Scientist: The target is a cupin type-2 domain-containing protein: MAGYHGAIENLTLTNTNFRQVLFTGKHSQLVLMNLKPRQEIGMEVHDNVDQFFRFEKGTGKVVIDKTEYQVVDGDAVVVPAGSIHNIVNTSESEDLKLYTVYSPPNHPDRTVHKTKEEADKAEREEHRH

The starting nanobody, numbered sequentially, is: QVQLVESGGGLVQAGGSLRLSCAASGRIDSDYNMGWFRQAPGKEREFVAAIASSRDFTYYADSVKGRFTISRDNAKNTVYLQMNSLKPEDTAVYYCAAIPDGLGLSDPDNYEYWGQGTQVTVSS

Computed backbone of the complex, before any changes:
Amino acid sequence: MAGYHGAIENLTLTNTNFRQVLFTGKHSQLVLMNLKPRQEIGMEVHDNVDQFFRFEKGTGKVVIDKTEYQVVDGDAVVVPAGSIHNIVNTSESEDLKLYTVYSPPNHPDRTVHKTKEEADKAEREEHRH
Amino acid sequence: QVQLVESGGGLVQAGGSLRLSCAASGRIDSDYNMGWFRQAPGKEREFVAAIASSRDFTYYADSVKGRFTISRDNAKNTVYLQMNSLKPEDTAVYYCAAIPDGLGLSDPDNYEYWGQGTQVTVSS
């Protein structure tokens, strides 16, 4: 398996997709995200996945369990496995540009979700019995 | 077959308390988290609270925060909703539900298994 190299800051700043998987390794997965004004990922939990977030542009709020953090350009957050969390774009007018690393991988390789609605539908299908 | 059975509903005076129980029967994969929803007549089903399967972290709707407490007893495969300081607007059918890990906790469309509900009526 070849590794990954990319201009991650520029890729993050120019990304308009809600979610786009860039690279899936054995133990980590690199993913671009973009939240429209006031959009949020939604309160969720990953029982077995740590998730790193890096915010490249915008203003946001990160909720981890009972704690809230304000985030701005250049901030990072790590959500440990089992923590209930949310990422909220607090701007009325600007996108929140971020990338995230799941450890271990969480989404199918090469996943692209243009919108949150597409992502929600796809994730429900991934958990279907 | 997985079944969720709620109990503990009833009539209670405003300011009072009730404790709801949700017993799960059958096999639920360890990847599920649990939540409570409620539905008042003529209204859509509303998120109340959720509890993660590991670490027991909880999430509450703003309308119940500080008054309701979700908890669980893994040995009994049972989730509880302690409802304190009840108000007439808490009157609803309360549903227990199970959600796969990784999905948004407040969206009822993400929940796979549902109980039949238990009525809570709060008189003024």

Colleague: Every structure and effect here is computed, with no binding measured.

Scientist: The first round is G104→I/D109→E in CDR3. G104 grazes target M43 and E44, and D109 rests against target R124. What happens?

Colleague: The pair is predicted to strengthen binding and becomes the baseline. I104 meets target G42, and E109 forms a salt bridge with R124. Added nonpolar surface and a longer acidic side chain could each help.

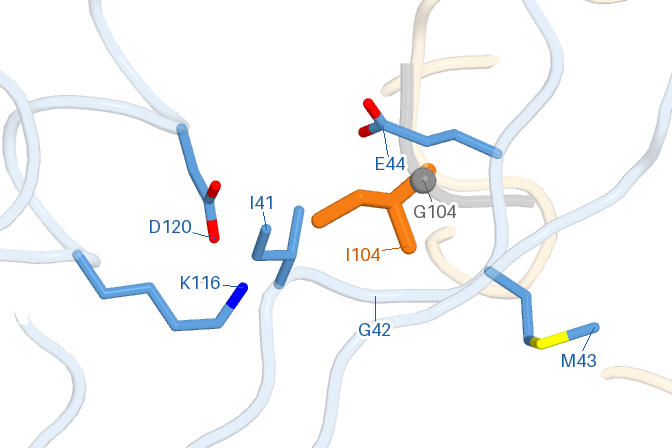
G104→I near target G42, M43 and E44, with the old side chain gray, the new one orange and target residues blue. Each close-up shows one of several predicted models, with close polar atoms joined by dashes; the text goes by what most predictions agree on, which may be fewer bonds.

Scientist: What about R55→G/D101→S? In CDR2, R55 touches target G82 and hydrogen-bonds to S83; in CDR3, D101 contacts target H46 and D47.

Colleague: Predicted binding weakens, so the baseline stays. S101 hydrogen-bonds to the target backbone at V45 and D47, but G55 has no lasting contact and binder S54 loses its bond to D47. Those losses may outweigh the gains.

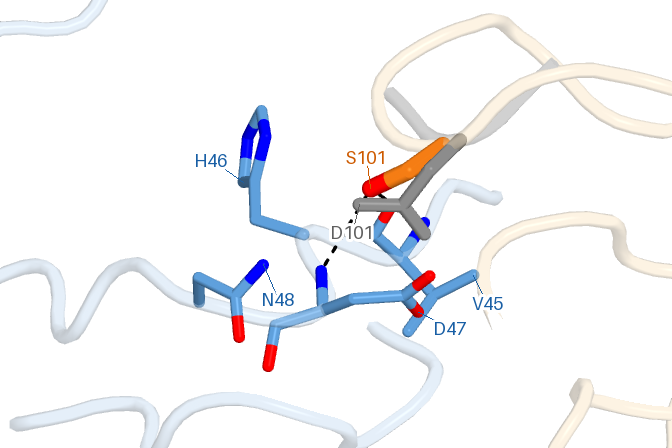
D101→S beside target V45, H46 and D47.

Scientist: Next is A52→G/L105→S. A52 in CDR2 touches target I84. L105 in CDR3 lies against target M43, E44 and I84, pairing backbones with M43.

Colleague: This is predicted to weaken binding greatly. No reliable pose emerges, so new contacts are unknown. Both mutations remove nonpolar surface facing target I84, which may leave a hydrophobic patch uncovered.

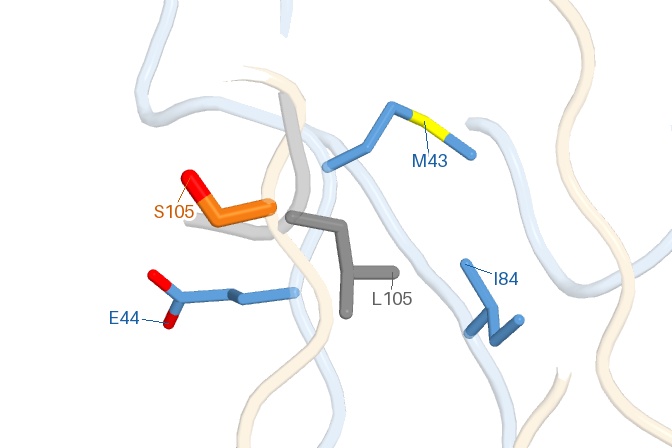
L105→S laid onto the baseline pose, near target M43, E44 and I84.

Scientist: And P100→G/L103→I? Both CDR3 residues lean on target H127, and L103 also reaches target E123.

Colleague: Modelled binding is far weaker, and the nanobody's placement is uncertain. Glycine may loosen a loop that proline stiffens, or isoleucine's branch near the backbone may fit poorly.

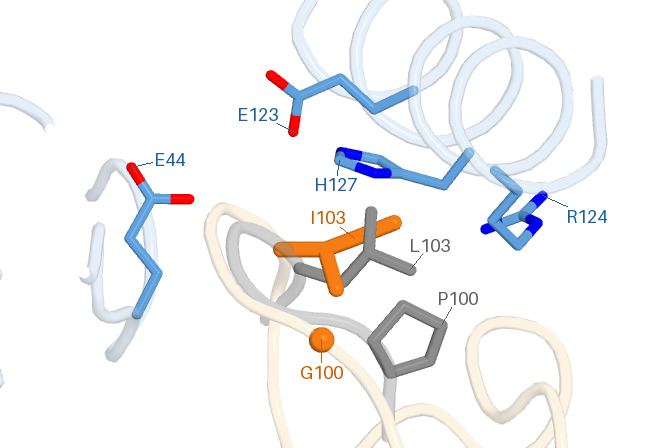
P100→G/L103→I with target E123, R124 and H127.

Scientist: How does Y59→D/P100→A fare? Y59 in CDR2 covers target M43 and I84, while P100 meets target H127.

Colleague: It is predicted to weaken binding. D59 keeps M43 but loses I84, as does binder A52, and A100 only brushes H127. A carboxylate probably suits that hydrophobic patch poorly, though losing proline may also matter.

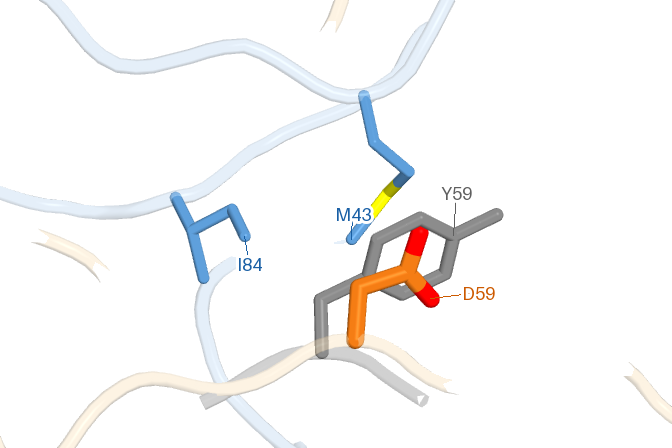
Y59→D beside target M43 and I84.

Scientist: Take S30→Y/L103→E. S30 in CDR1 skims target D47, and L103 sits against target E123 and H127.

Colleague: Expected binding weakens sharply. Y30 finds no steady partner, and E103 hydrogen-bonds to H127 but leaves E123. Repulsion between the glutamates is a plausible cause.

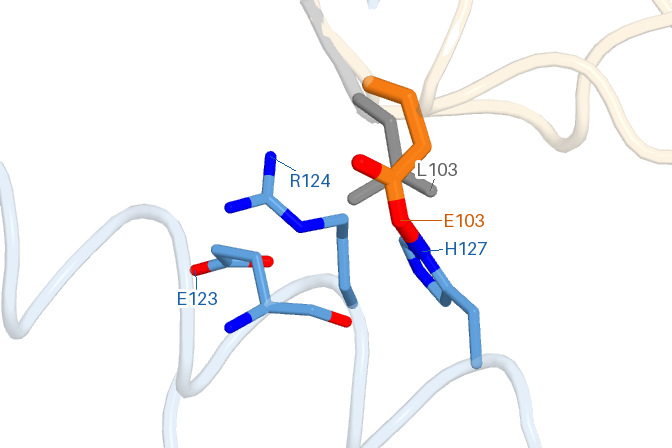
L103→E near target E123, R124 and H127.

Scientist: What of P100→D/G102→F? P100 touches target H127, and G102 shares a backbone hydrogen bond with target V45.

Colleague: The prediction is much weaker binding, with no dependable arrangement of the complex. The backbones may approach too closely to admit phenylalanine, and replacing proline could also disturb the loop.

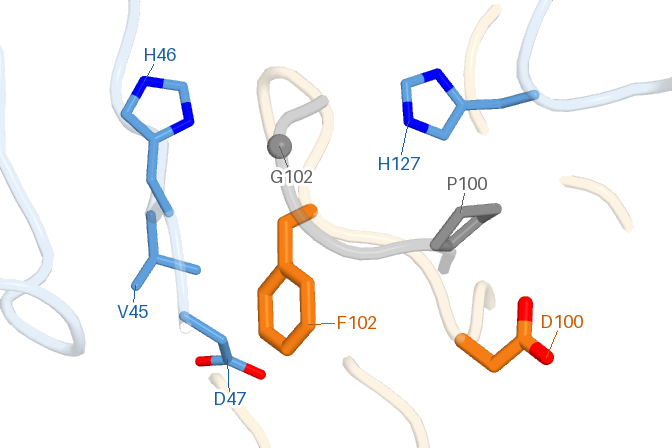
P100→D/G102→F with target V45, D47 and H127.

Scientist: Then L103→F/I104→N? L103 contacts target E123 and H127, and I104 contacts target G42.

Colleague: Binding is predicted to weaken greatly. Yet both positions keep those partners, and F103 adds target R124, while binder L105 loses target E44. The contacts do not readily explain so large a drop.

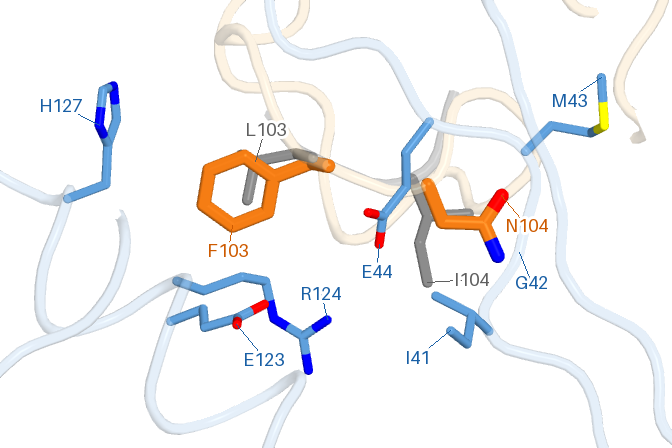
L103→F/I104→N among target G42, E44, E123, R124 and H127.

Scientist: Consider R55→G/D101→G. R55 meets target G82 and S83, and D101 meets target H46 and D47.

Colleague: Predicted binding becomes far weaker, and no pose can be trusted. R55→G costs less when paired with serine at 101, suggesting that a side chain there helps hold the loop or bond to the target.

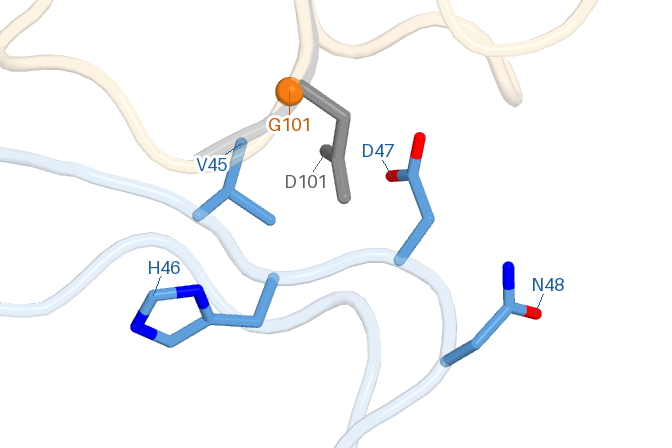
D101→G near target V45, H46 and D47.

Scientist: How about R55→N/L105→V? R55 touches target G82 and S83, while L105 spans target M43, E44 and I84.

Colleague: Together they are predicted to weaken binding markedly. N55 bonds to the backbone of G82. V105 retains only M43, and binder F57 also loses I84. Valine may be too short for this patch, though its effect is not isolated.

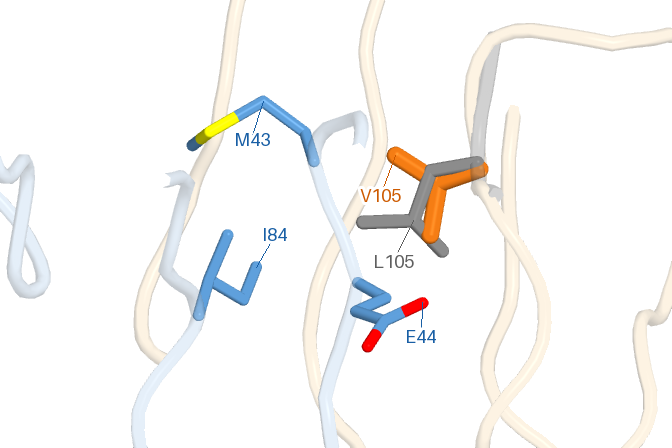
L105→V beside target M43, E44 and I84.

Scientist: This round is R55→G/F57→G in CDR2. R55 contacts target G82 and S83, and F57 lies on target D65 and I84.

Colleague: Predicted binding is essentially unchanged, and the baseline stands. G55 makes no stable contact and G57 only faint ones, while the bond to target D47 passes from binder S54 to S53. Neither large side chain seems essential, although opposing effects could cancel.

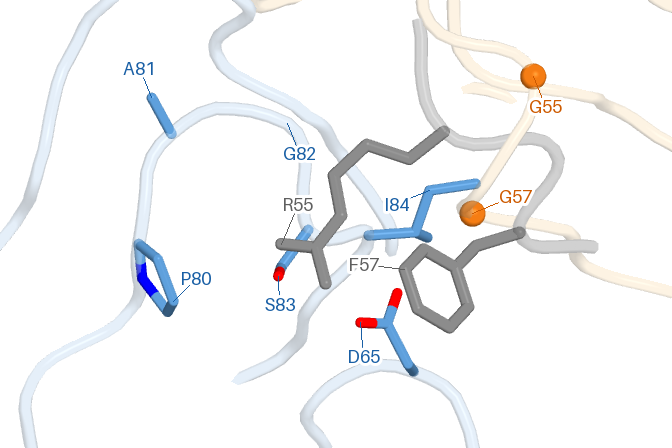
R55→G/F57→G with target D65, G82, S83 and I84.

Scientist: And S30→P/L103→V? S30 hardly reaches target D47, and L103 rests on target E123 and H127.

Colleague: Binding weakens in the prediction. P30 has no regular partner and V103 keeps both of leucine's, while contact with target E44 shifts from binder L105 to I104. Valine may reseat CDR3, or proline may strain CDR1.

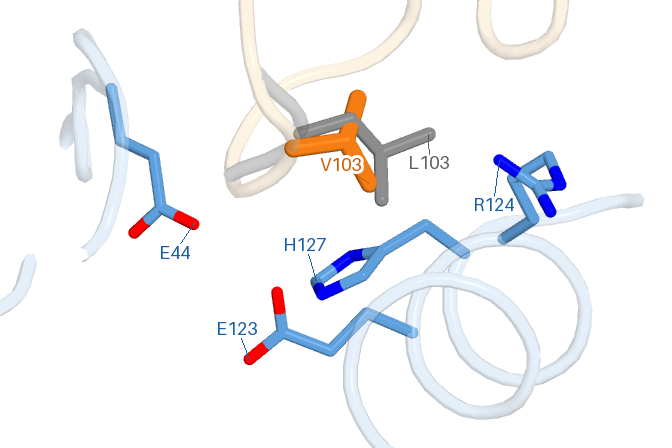
L103→V near target E44, E123 and H127.

Scientist: What comes of F57→S/D101→S? F57 lies against target D65 and I84. D101 touches target H46 and D47, bonding to the latter's backbone.

Colleague: They are predicted to strengthen binding greatly, giving a new baseline. S57 hydrogen-bonds to target D65 and the I84 backbone. S101 bonds to target V45, D47 and H127, and binder N33 and S53 gain bonds to D47 as S54 loses its own. Small hydroxyl groups probably suit these acidic sites better than a ring or another acid. Since D101→S loses ground when paired with R55→G, it cannot take the credit alone.

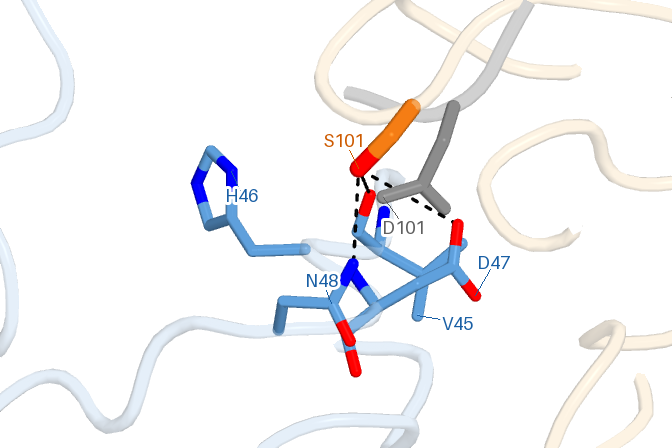
D101→S with target V45, H46, D47 and N48.

Scientist: From that baseline, what does N33→V/S53→R do? N33 in CDR1 and S53 in CDR2 both hydrogen-bond to target D47, and N33 touches target V45.

Colleague: Modelled binding holds level, so the pair is not kept. Both bonds disappear, but binder S54 picks up D47 and binder R55 forms a salt bridge with target D65, perhaps compensating.

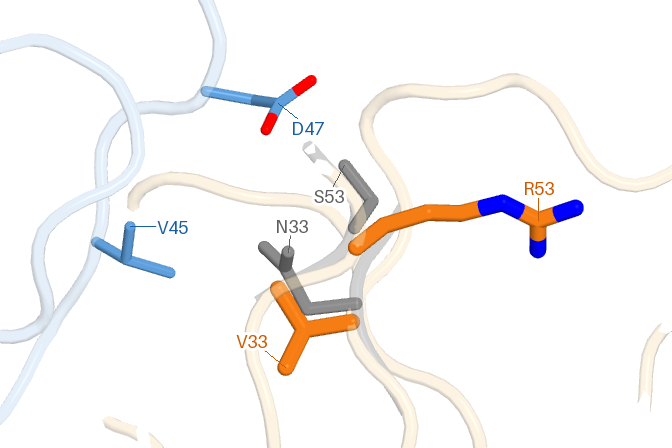
N33→V/S53→R beside target V45 and D47.

Scientist: And S53→R/S106→T? S53 bonds to target D47, while S106 in CDR3 has no consistent contact.

Colleague: No appreciable change in binding is predicted, and the baseline remains. R53 forms a salt bridge with D47, and T106 stays unengaged. One polar interaction apparently substitutes for another.

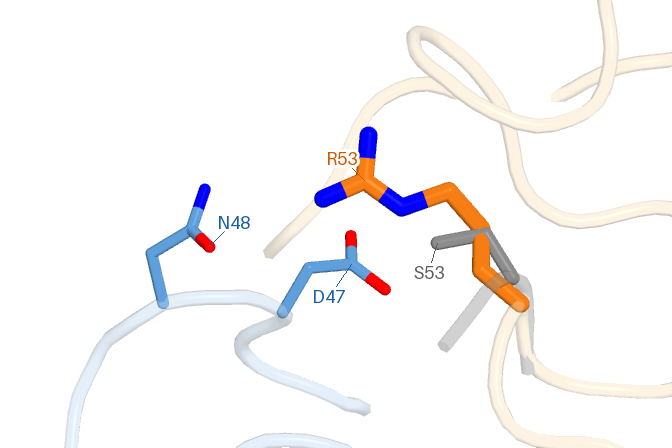
S53→R near target D47 and N48.

Scientist: What about Y32→L/L103→H? Y32 in CDR1 brushes target D47, and L103 meets target E123 and H127.

Colleague: These mutations are predicted to weaken binding. L32 lacks a steady contact. H103 keeps both partners and hydrogen-bonds to H127, but binder S101 loses bonds to target V45 and D47, and binder N110 loses its bond to target R124. Histidine may shift the surrounding loop.

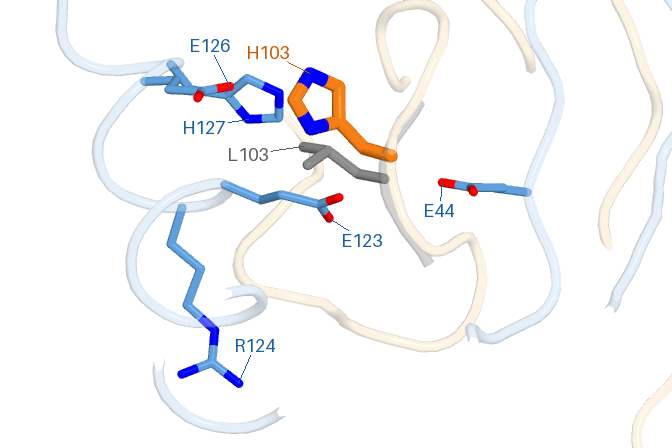
L103→H among target E123, R124 and H127.

Scientist: Which design comes out best overall?

Colleague: The one carrying F57→S/D101→S/G104→I/D109→E, predicted to bind far more strongly than the start: QVQLVESGGGLVQAGGSLRLSCAASGRIDSDYNMGWFRQAPGKEREFVAAIASSRDSTYYADSVKGRFTISRDNAKNTVYLQMNSLKPEDTAVYYCAAIPSGLILSDPENYEYWGQGTQVTVSS

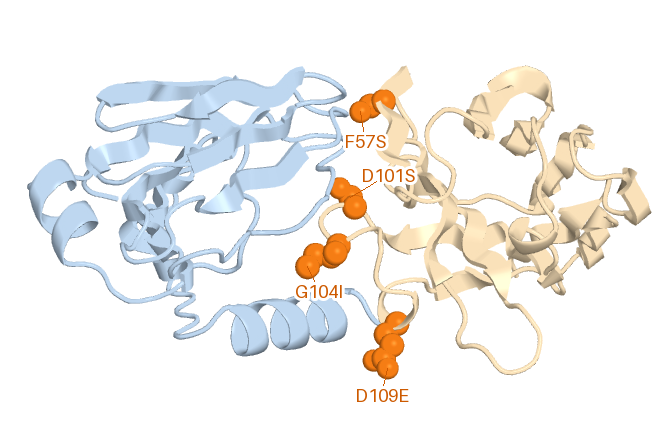
The final complex, with the target pale blue, the binder pale orange and the changed side chains as orange spheres.

Scientist: So what does this target want from a binder?

Colleague: The predictions favor a CDR3 that pairs its backbone with target V45 and M43 through G102 and L105, plus nonpolar cover for the target's M43 and I84 patch from binder A52, Y59 and L105. They favor serines at binder 57 and 101, hydrogen-bonding around target D65 and D47. Binder P100 and L103 sit against target H127, binder I104 meets target G42, and the binder's acidic or polar D107, E109 and N110 engage target R124.

Binder positions 33, 53 and 106 appear more tolerant. The predictions disfavor shortening L105, adding bulk at 102, or placing an acid at 59 or glycine at 101, and every variant replacing P100 or L103 fares worse. Because the mutations come in pairs, these preferences for individual positions remain inferences.